# Tuning a nanobody against an ABM domain-containing protein

The target is an ABM domain-containing protein: MKIAFGLITKFKAHPGNRKALVNILLEAATGLDKYNACIQYVVSVNEDDPDTVIVTEVWTDSGHHKASLDNEEVKAVIERAKPLIASIEKSVSMDVVGGKGL

The starting nanobody, numbered sequentially along its chain: QVQLQESGGGLVQAGGSLRLSCAASGRTSSVISLGWFRKAPGKEREFVAAIGLKSGNKYYADSVKGRFAFSRDNAKNTVYLQMNSLKPEDTAVYYCVAIDDYYDSDGHLQLDHYWGQGTQVTVSS

Predicted complex (target, then binder):
Amino acid sequence: MKIAFGLITKFKAHPGNRKALVNILLEAATGLDKYNACIQYVVSVNEDDPDTVIVTEVWTDSGHHKASLDNEEVKAVIERAKPLIASIEKSVSMDVVGGKGL
Amino acid sequence: QVQLQESGGGLVQAGGSLRLSCAASGRTSSVISLGWFRKAPGKEREFVAAIGLKSGNKYYADSVKGRFAFSRDNAKNTVYLQMNSLKPEDTAVYYCVAIDDYYDSDGHLQLDHYWGQGTQVTVSS
């Protein structure tokens, strides 16, 4: 029973560039405040993995997520982030079946 | 599959200027961004500047804003980094980088990075 679309992306920043990447991704999150279809956009780090940034997203459906990628402000933030990303180490699309805060 | 050739490095006194060039060749049609990183001895590579090739938007590290300027030859995938008001702390090997992207079969973004061989910039006091 799917109630939403989920996405987890694990980015590895170039060494020394994680803070800059986090700041750019948080700017993206602020820009998503106007999208009712974006339920969650959470940026996390882990001290044990010093170059890693994890983004957890929940959207009403994958179509609204895909549509947001055509927004010019979203595109500009993503374009600014891409040079700082050394690799995408894990990316998982998920059927959200429920949970607190949804 | 993308080859990058940097040029324009050298020795300059503090306060001086240099212009770096980076020419991209090979399978460049998928390249979305060109940029510059620098590596000083004992430090990690540091982001310097980038340009989005479709948008034309330019991005700079805070440490170089107002002193470095990106420009592009519209006829080809060649970019320039004008470096003004150079400081000894700008001393590094400067690497051109090309970024391309694609979405895999699961719809996830993947990135490839292509690096040049680097060009030495030395700023004497």
């Amino acid at each position: 029973m799917k109630i939403a679309f989920g996405l987890i992306t694990k980015f590895k920043a170039h060494p020394g560039n994680r803070k800059a990447l986090v700041n750019i991704l948080l700017e993206a999150a602020t820009g998503l405040d106007k999208y009712n279809a974006c339920i969650q956009y959470v940026v996390s780090v882990n001290e044990d993995d010093p170059d890693t940034v994890i983004v957890t997203e929940v959207w009403t459906d994958s179509g609204h997520h895909k549509a947001s990628l055509d927004n010019e402000e979203v595109k500009a933030v993503i374009e600014r982030a891409k040079p700082l990303i050394a690799s995408i180490e894990k990316s998982v699309s998920m059927d959200v079946v429920g949970g607190k805060g949804l | 599959q993308v080859q990058l050739q940097e040029s324009g490095g050298g020795l300059v006194q503090a306060g001086g200027s240099l212009r770096l060039s980076c020419a991209a060749s090979g399978r460049t049609s998928s390249v979305i961004s060109l940029g510059w990183f620098r590596k000083a001895p004992g430090k990690e590579r540091e982001f310097v500047a980038a340009i989005g090739l479709k948008s034309g938007n330019k991005y700079y590290a805070d440490s170089v804003k107002g002193r470095f300027a990106f420009s592009r030859d519209n006829a080809k995938n060649t970019v320039y980094l004008q470096m003004n008001s150079l400081k000894p702390e700008d001393t590094a090997v400067y690497y051109c980088v090309a970024i391309d992207d694609y979405y895999d079969s699961d719809g996830h973004l993947q990135l490839d990075h292509y690096w040049g061989q680097g060009t030495q910039v030395t700023v004497s006091s």

All structures and shifts in binding described here are computed predictions, not measurements.

## CDR3 and its neighbours

What do H108R and L109K do in the binder's CDR3 loop? The predicted effect is negative, so the starting design remains the parent sequence. There, H108 hydrogen-bonds to target strand residues S91 and S93, while L109 rests against target K82 and I88. Two positive charges may fit poorly here, but the candidate cannot be placed reliably enough to tell.

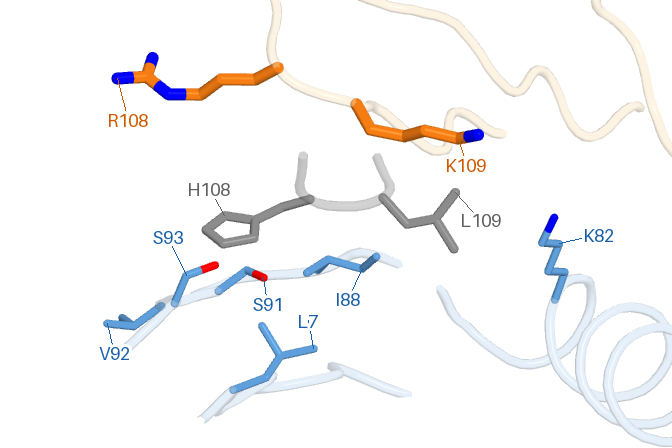
H108R and L109K overlaid on the parent pose near target K82, I88, S91 and S93, with old side chains gray, new ones orange and target residues blue. These views use one predicted model apiece and draw its polar contacts as dashes; the text counts only contacts that most of the models share.

How about H108N with H113Y, also in CDR3? This candidate is far inferior by the score. It replaces two hydrogen-bonding histidines, including H113, which reaches target H14 and the backbone of I85. With no trustworthy pose, neither change can be singled out.

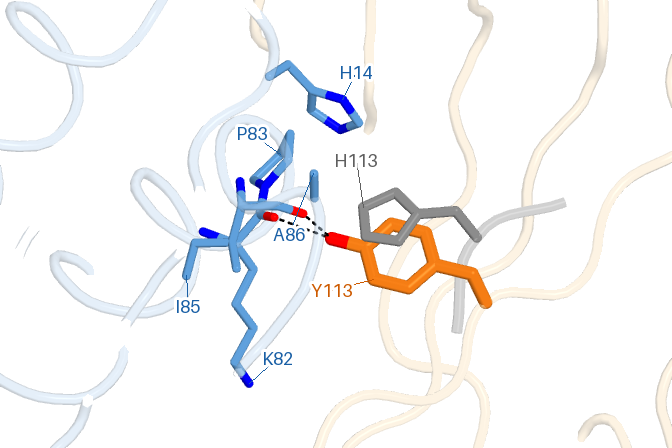
H113Y beside target H14, I85 and A86.

What happens with D101S alone in CDR3? The predicted effect is positive, and this becomes the parent sequence. A salt bridge to target K82 gives way to a hydrogen bond and close packing. The binder also shifts, bringing its S33 against target P83 and its K54 against target E79 while giving up other contacts. The smaller serine may allow a better overall fit.

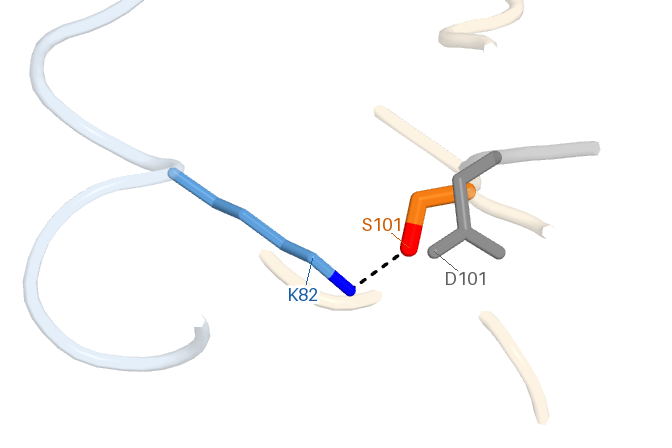
D101S beside target K82.

And K54S in CDR2 together with H113K? The pair is far superior by the score and is carried forward. S54 lets go of target E79. Where H113 bonded to the backbone of target A86, K113 bonds to target H14 and the backbones of K82, P83 and I85. Lysine plausibly suits the exposed carbonyls at this helix end, though two changes and another pose shift leave the credit uncertain.

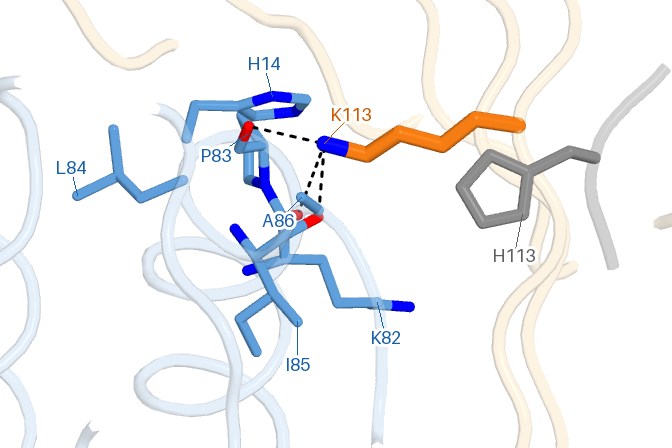
H113K among target H14, K82, P83 and I85.

## Around the target's helices

Does V31S in CDR1, paired with Y102W in CDR3, make a difference? The predicted effect is positive, and both join the parent sequence. V31 only grazed target K82, whereas S31 hydrogen-bonds to it through its own backbone. Position 102 makes no lasting target contact before or after, although an indirect contribution remains possible.

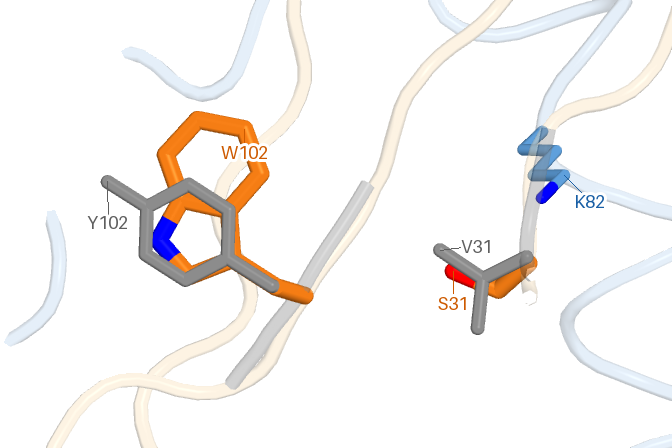
V31S and Y102W with target K82.

What follows from S31Y plus Y59K in CDR2? The result is far inferior by the score. Y31 keeps the backbone bond to target K82, but K59 loses tyrosine's hydrogen bond to target E79 and its packing against E79 and R80. Losing that ring is the likelier cause.

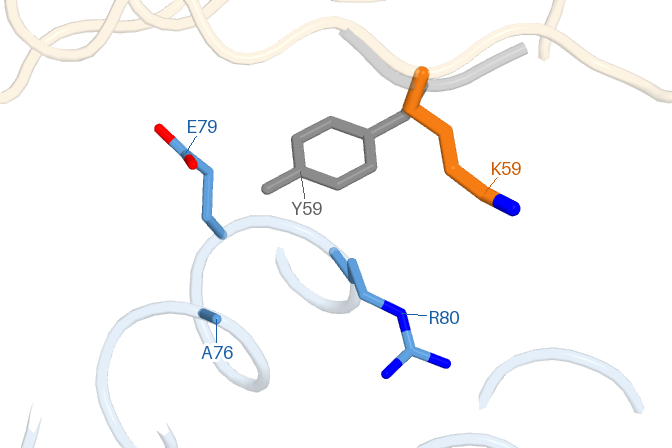
Y59K near target A76, E79 and R80.

What if CDR3 gains a side chain through G107H? The score is about level, so the parent sequence stays. Histidine settles against target K66, but binder S105 loses its backbone hydrogen bond to that residue. The gain and loss may cancel.

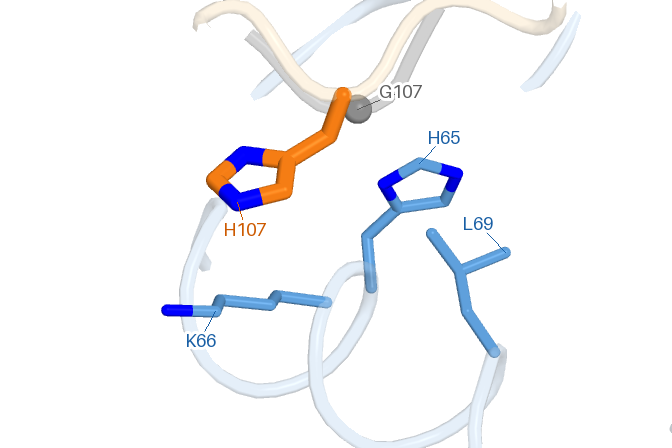
G107H near target H65, K66 and L69.

How do S33G in CDR1 and S55T and Y59S in CDR2 fare together? The predicted effect is strongly negative. T55 still bonds to target E79, and G33 gives up only marginal contacts. S59, however, no longer holds target E79 and R80, and binder S31 loses its bond to target K82. Suspicion again falls on removing Y59.

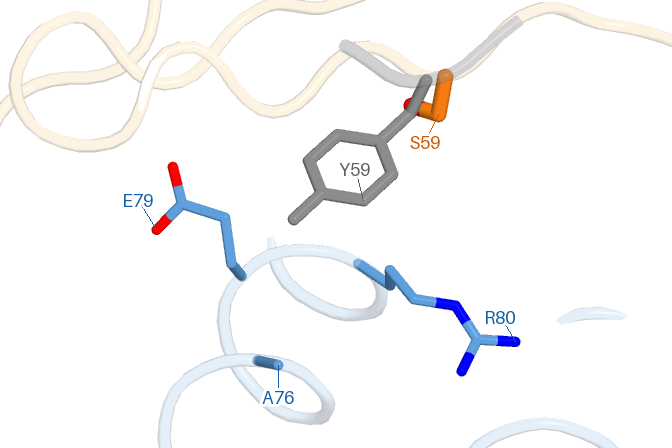
Y59S near target A76, E79 and R80.

What about L109P and L111R in CDR3? They are far inferior by the score. In the parent sequence, these leucines cover target I78, I88, K82 and I85, a largely nonpolar surface. Proline may distort the loop and arginine may bury a charge, but no dependable pose is available to check either idea.

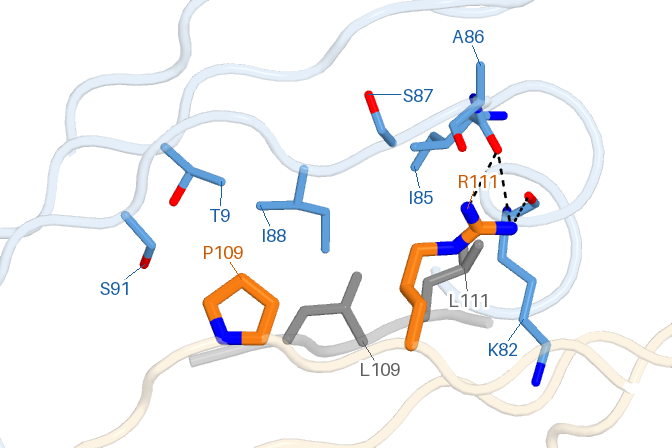
L109P and L111R near target K82, I85 and I88.

Does an acidic residue in CDR1, S31E, matter? The predicted effect is roughly neutral, and S31 stays. Glutamate keeps the backbone bond to target K82 without adding a salt bridge. A main-chain contact can plausibly tolerate different side chains.

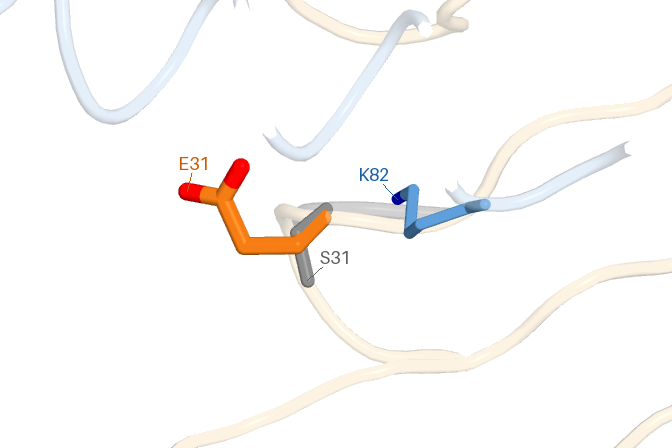
S31E beside target K82.

Where do Y103R, G107N and L109I take CDR3? This candidate is inferior by the score. R103 still lies against target L69, and N107 meets target K66 as binder S105 loses its bond there. I109 retains target I88 but loses I78, suggesting that shape matters as well as hydrophobicity.

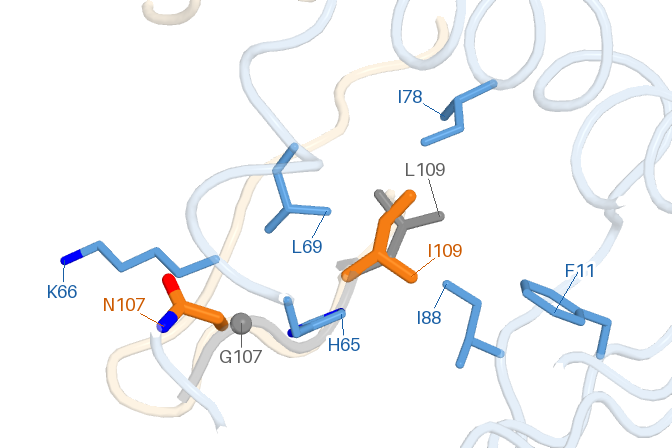
L109I and G107N near target K66, I78 and I88.

What comes of I99L with K113W in the same loop? The predicted effect is negative. L99 keeps target K82 but loses P83. W113 lies against target H14 and P83 and bonds to the backbones of I85 and A86, yet drops lysine's bonds to H14, K82 and P83. Binder S31 and L109 also lose contacts, so the bulkier ring may unsettle the wider fit.

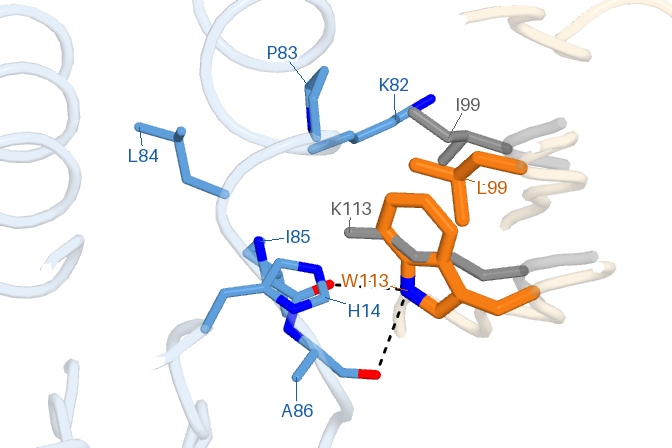
K113W and I99L near target H14, K82, P83 and I85.

How does S31Q combine with G52K in CDR2? By the score, the combination is far inferior. K52 forms a salt bridge with target E79 but also sits near the positive target K82. Binder S55 loses its bond to E79, and Q31 only brushes K82. Repulsion and crowding probably outweigh the new ion pair.

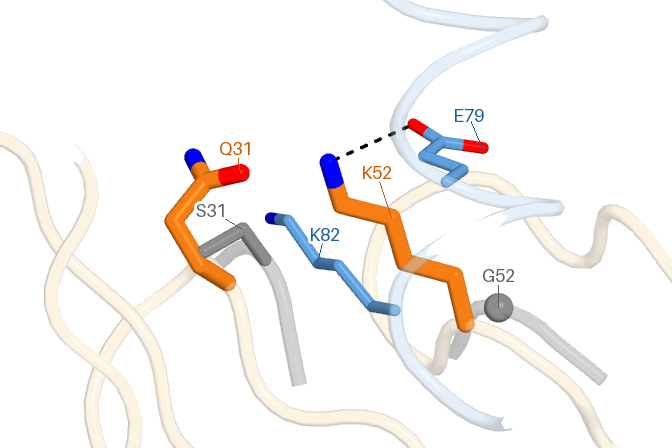
G52K and S31Q beside target E79 and K82.

## CDR3 across strand and helix

What does H108E do by itself? Its predicted effect is negative. Histidine packs against target S91 and V92 and bonds to S93; glutamate loses V92 and bonds to the S93 backbone instead. Binder S105 also loses its bond to target K66. The ring seems to fit this strand better than a flexible acid.

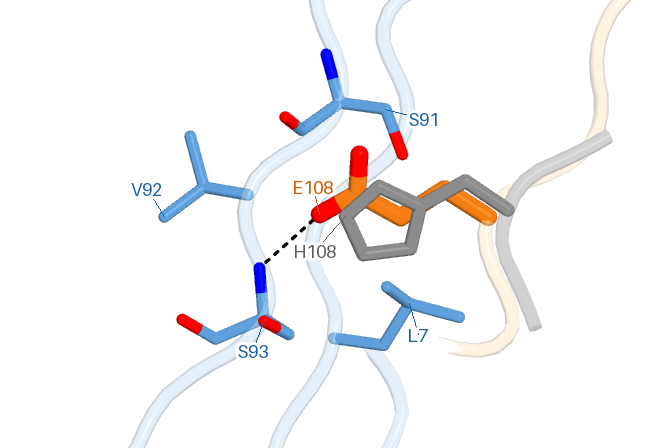
H108E beside target S91, V92 and S93.

Does removing a hydroxyl through Y103F register? The candidate roughly ties with the parent sequence and is not kept. Phenylalanine retains target L69 and adds I78, but the extra nonpolar contact brings no clear benefit.

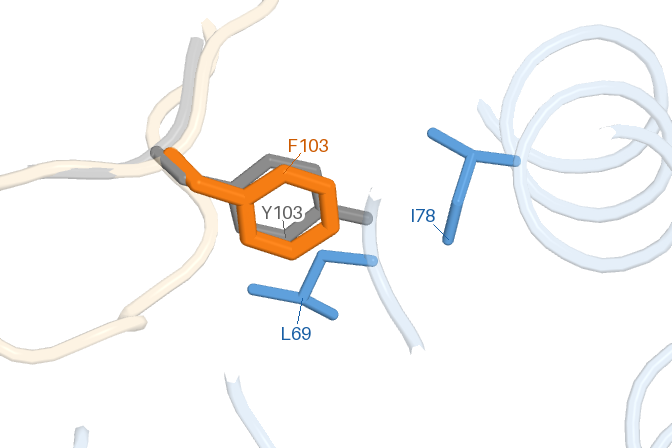
Y103F beside target L69 and I78.

And if Y103F comes with K113L and the CDR1 change S29T? The predicted effect is again neutral, leaving the parent sequence in place. T29 makes no stable contact, and F103 again reaches target I78. L113 loses lysine's hydrogen bonds, while binder L111 gains target I88. Either new packing compensates or those bonds matter less than they appear to.

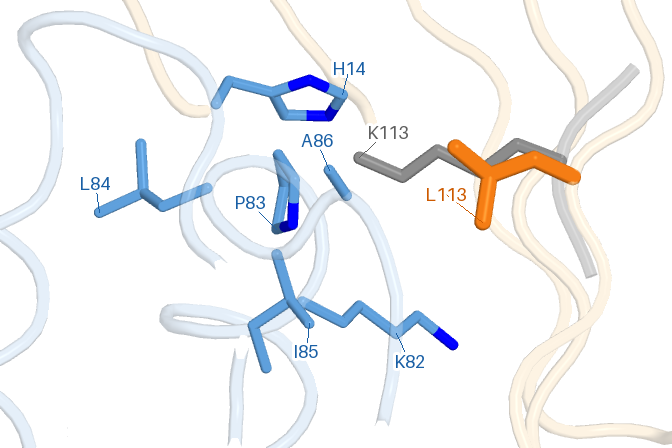
K113L near target H14, I85 and A86.

What about Y103F alongside T28I in CDR1 and D112Y in CDR3? This candidate is superior by the score and becomes the parent sequence. F103 touches target L69 and I78, and binder I99 gains a backbone bond to target K82. Meanwhile, K113 loses its bond to target P83, and binder W115 leaves target H14. Positions 28 and 112 have no steady contact before or after. Since Y103F alone is neutral, they may act indirectly, but the contacts do not show how.

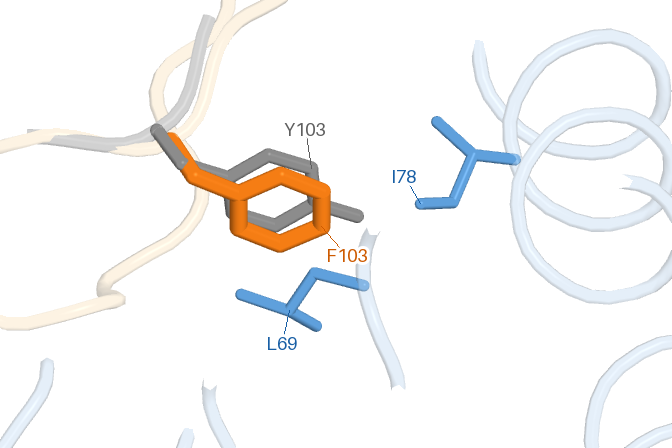
Y103F against target L69 and I78.

How do F103M and H108Q compare with the rings they replace? The predicted effect is strongly negative. M103 keeps target L69 but loses I78, and binder I99 loses its backbone bond to target K82. Q108 adds contact with target L7 and a hydrogen bond to S91. Ring shape may count for more than these additions, though neither change is tested alone.

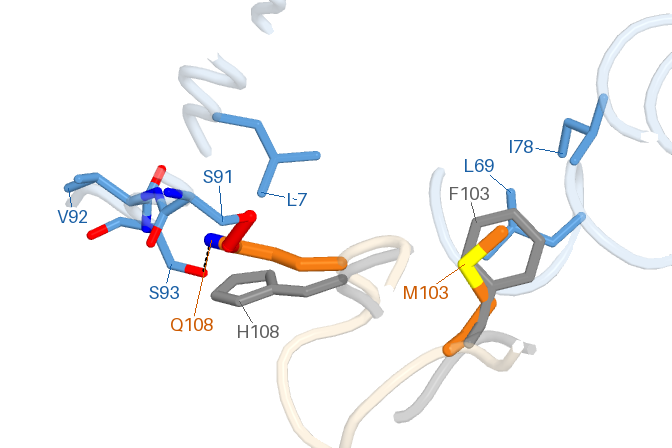
H108Q and F103M near target L7, L69, I78, S91 and S93.

## The whole interface

The best design overall is: QVQLQESGGGLVQAGGSLRLSCAASGRISSSISLGWFRKAPGKEREFVAAIGLSSGNKYYADSVKGRFAFSRDNAKNTVYLQMNSLKPEDTAVYYCVAIDSWFDSDGHLQLYKYWGQGTQVTVSS

It carries T28I, V31S, K54S, D101S, Y102W, Y103F, D112Y and H113K. It is far superior to the start by the score, and its interface is predicted with confidence.

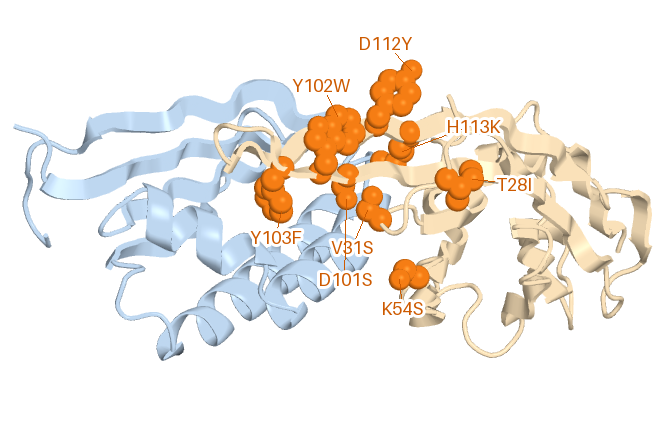
The final complex, with the target pale blue, the binder pale orange and side chains that differ from the start as orange spheres.

The predictions favor a binder that surrounds the target helix from I78 to L84. On the binder, that means tyrosine at 59 against target E79 and R80, a small serine at 101 beside target K82, and a backbone bond from position 31 to that same lysine. Leucines at 109 and 111 cover the nearby nonpolar surface, an aromatic ring at 103 meets target L69, and histidine at 108 suits the target strand at S91 to S93. Lysine at 113 fits the helix end, although leucine is tolerated in one combination.

The predictions disfavor candidates that replace binder Y59 or H108, put charge or proline in place of the two leucines, or bring a lysine at 52 close to target K82. Much of this evidence comes from combined changes, but it repeatedly suggests that a new contact is worth little if it displaces those already there.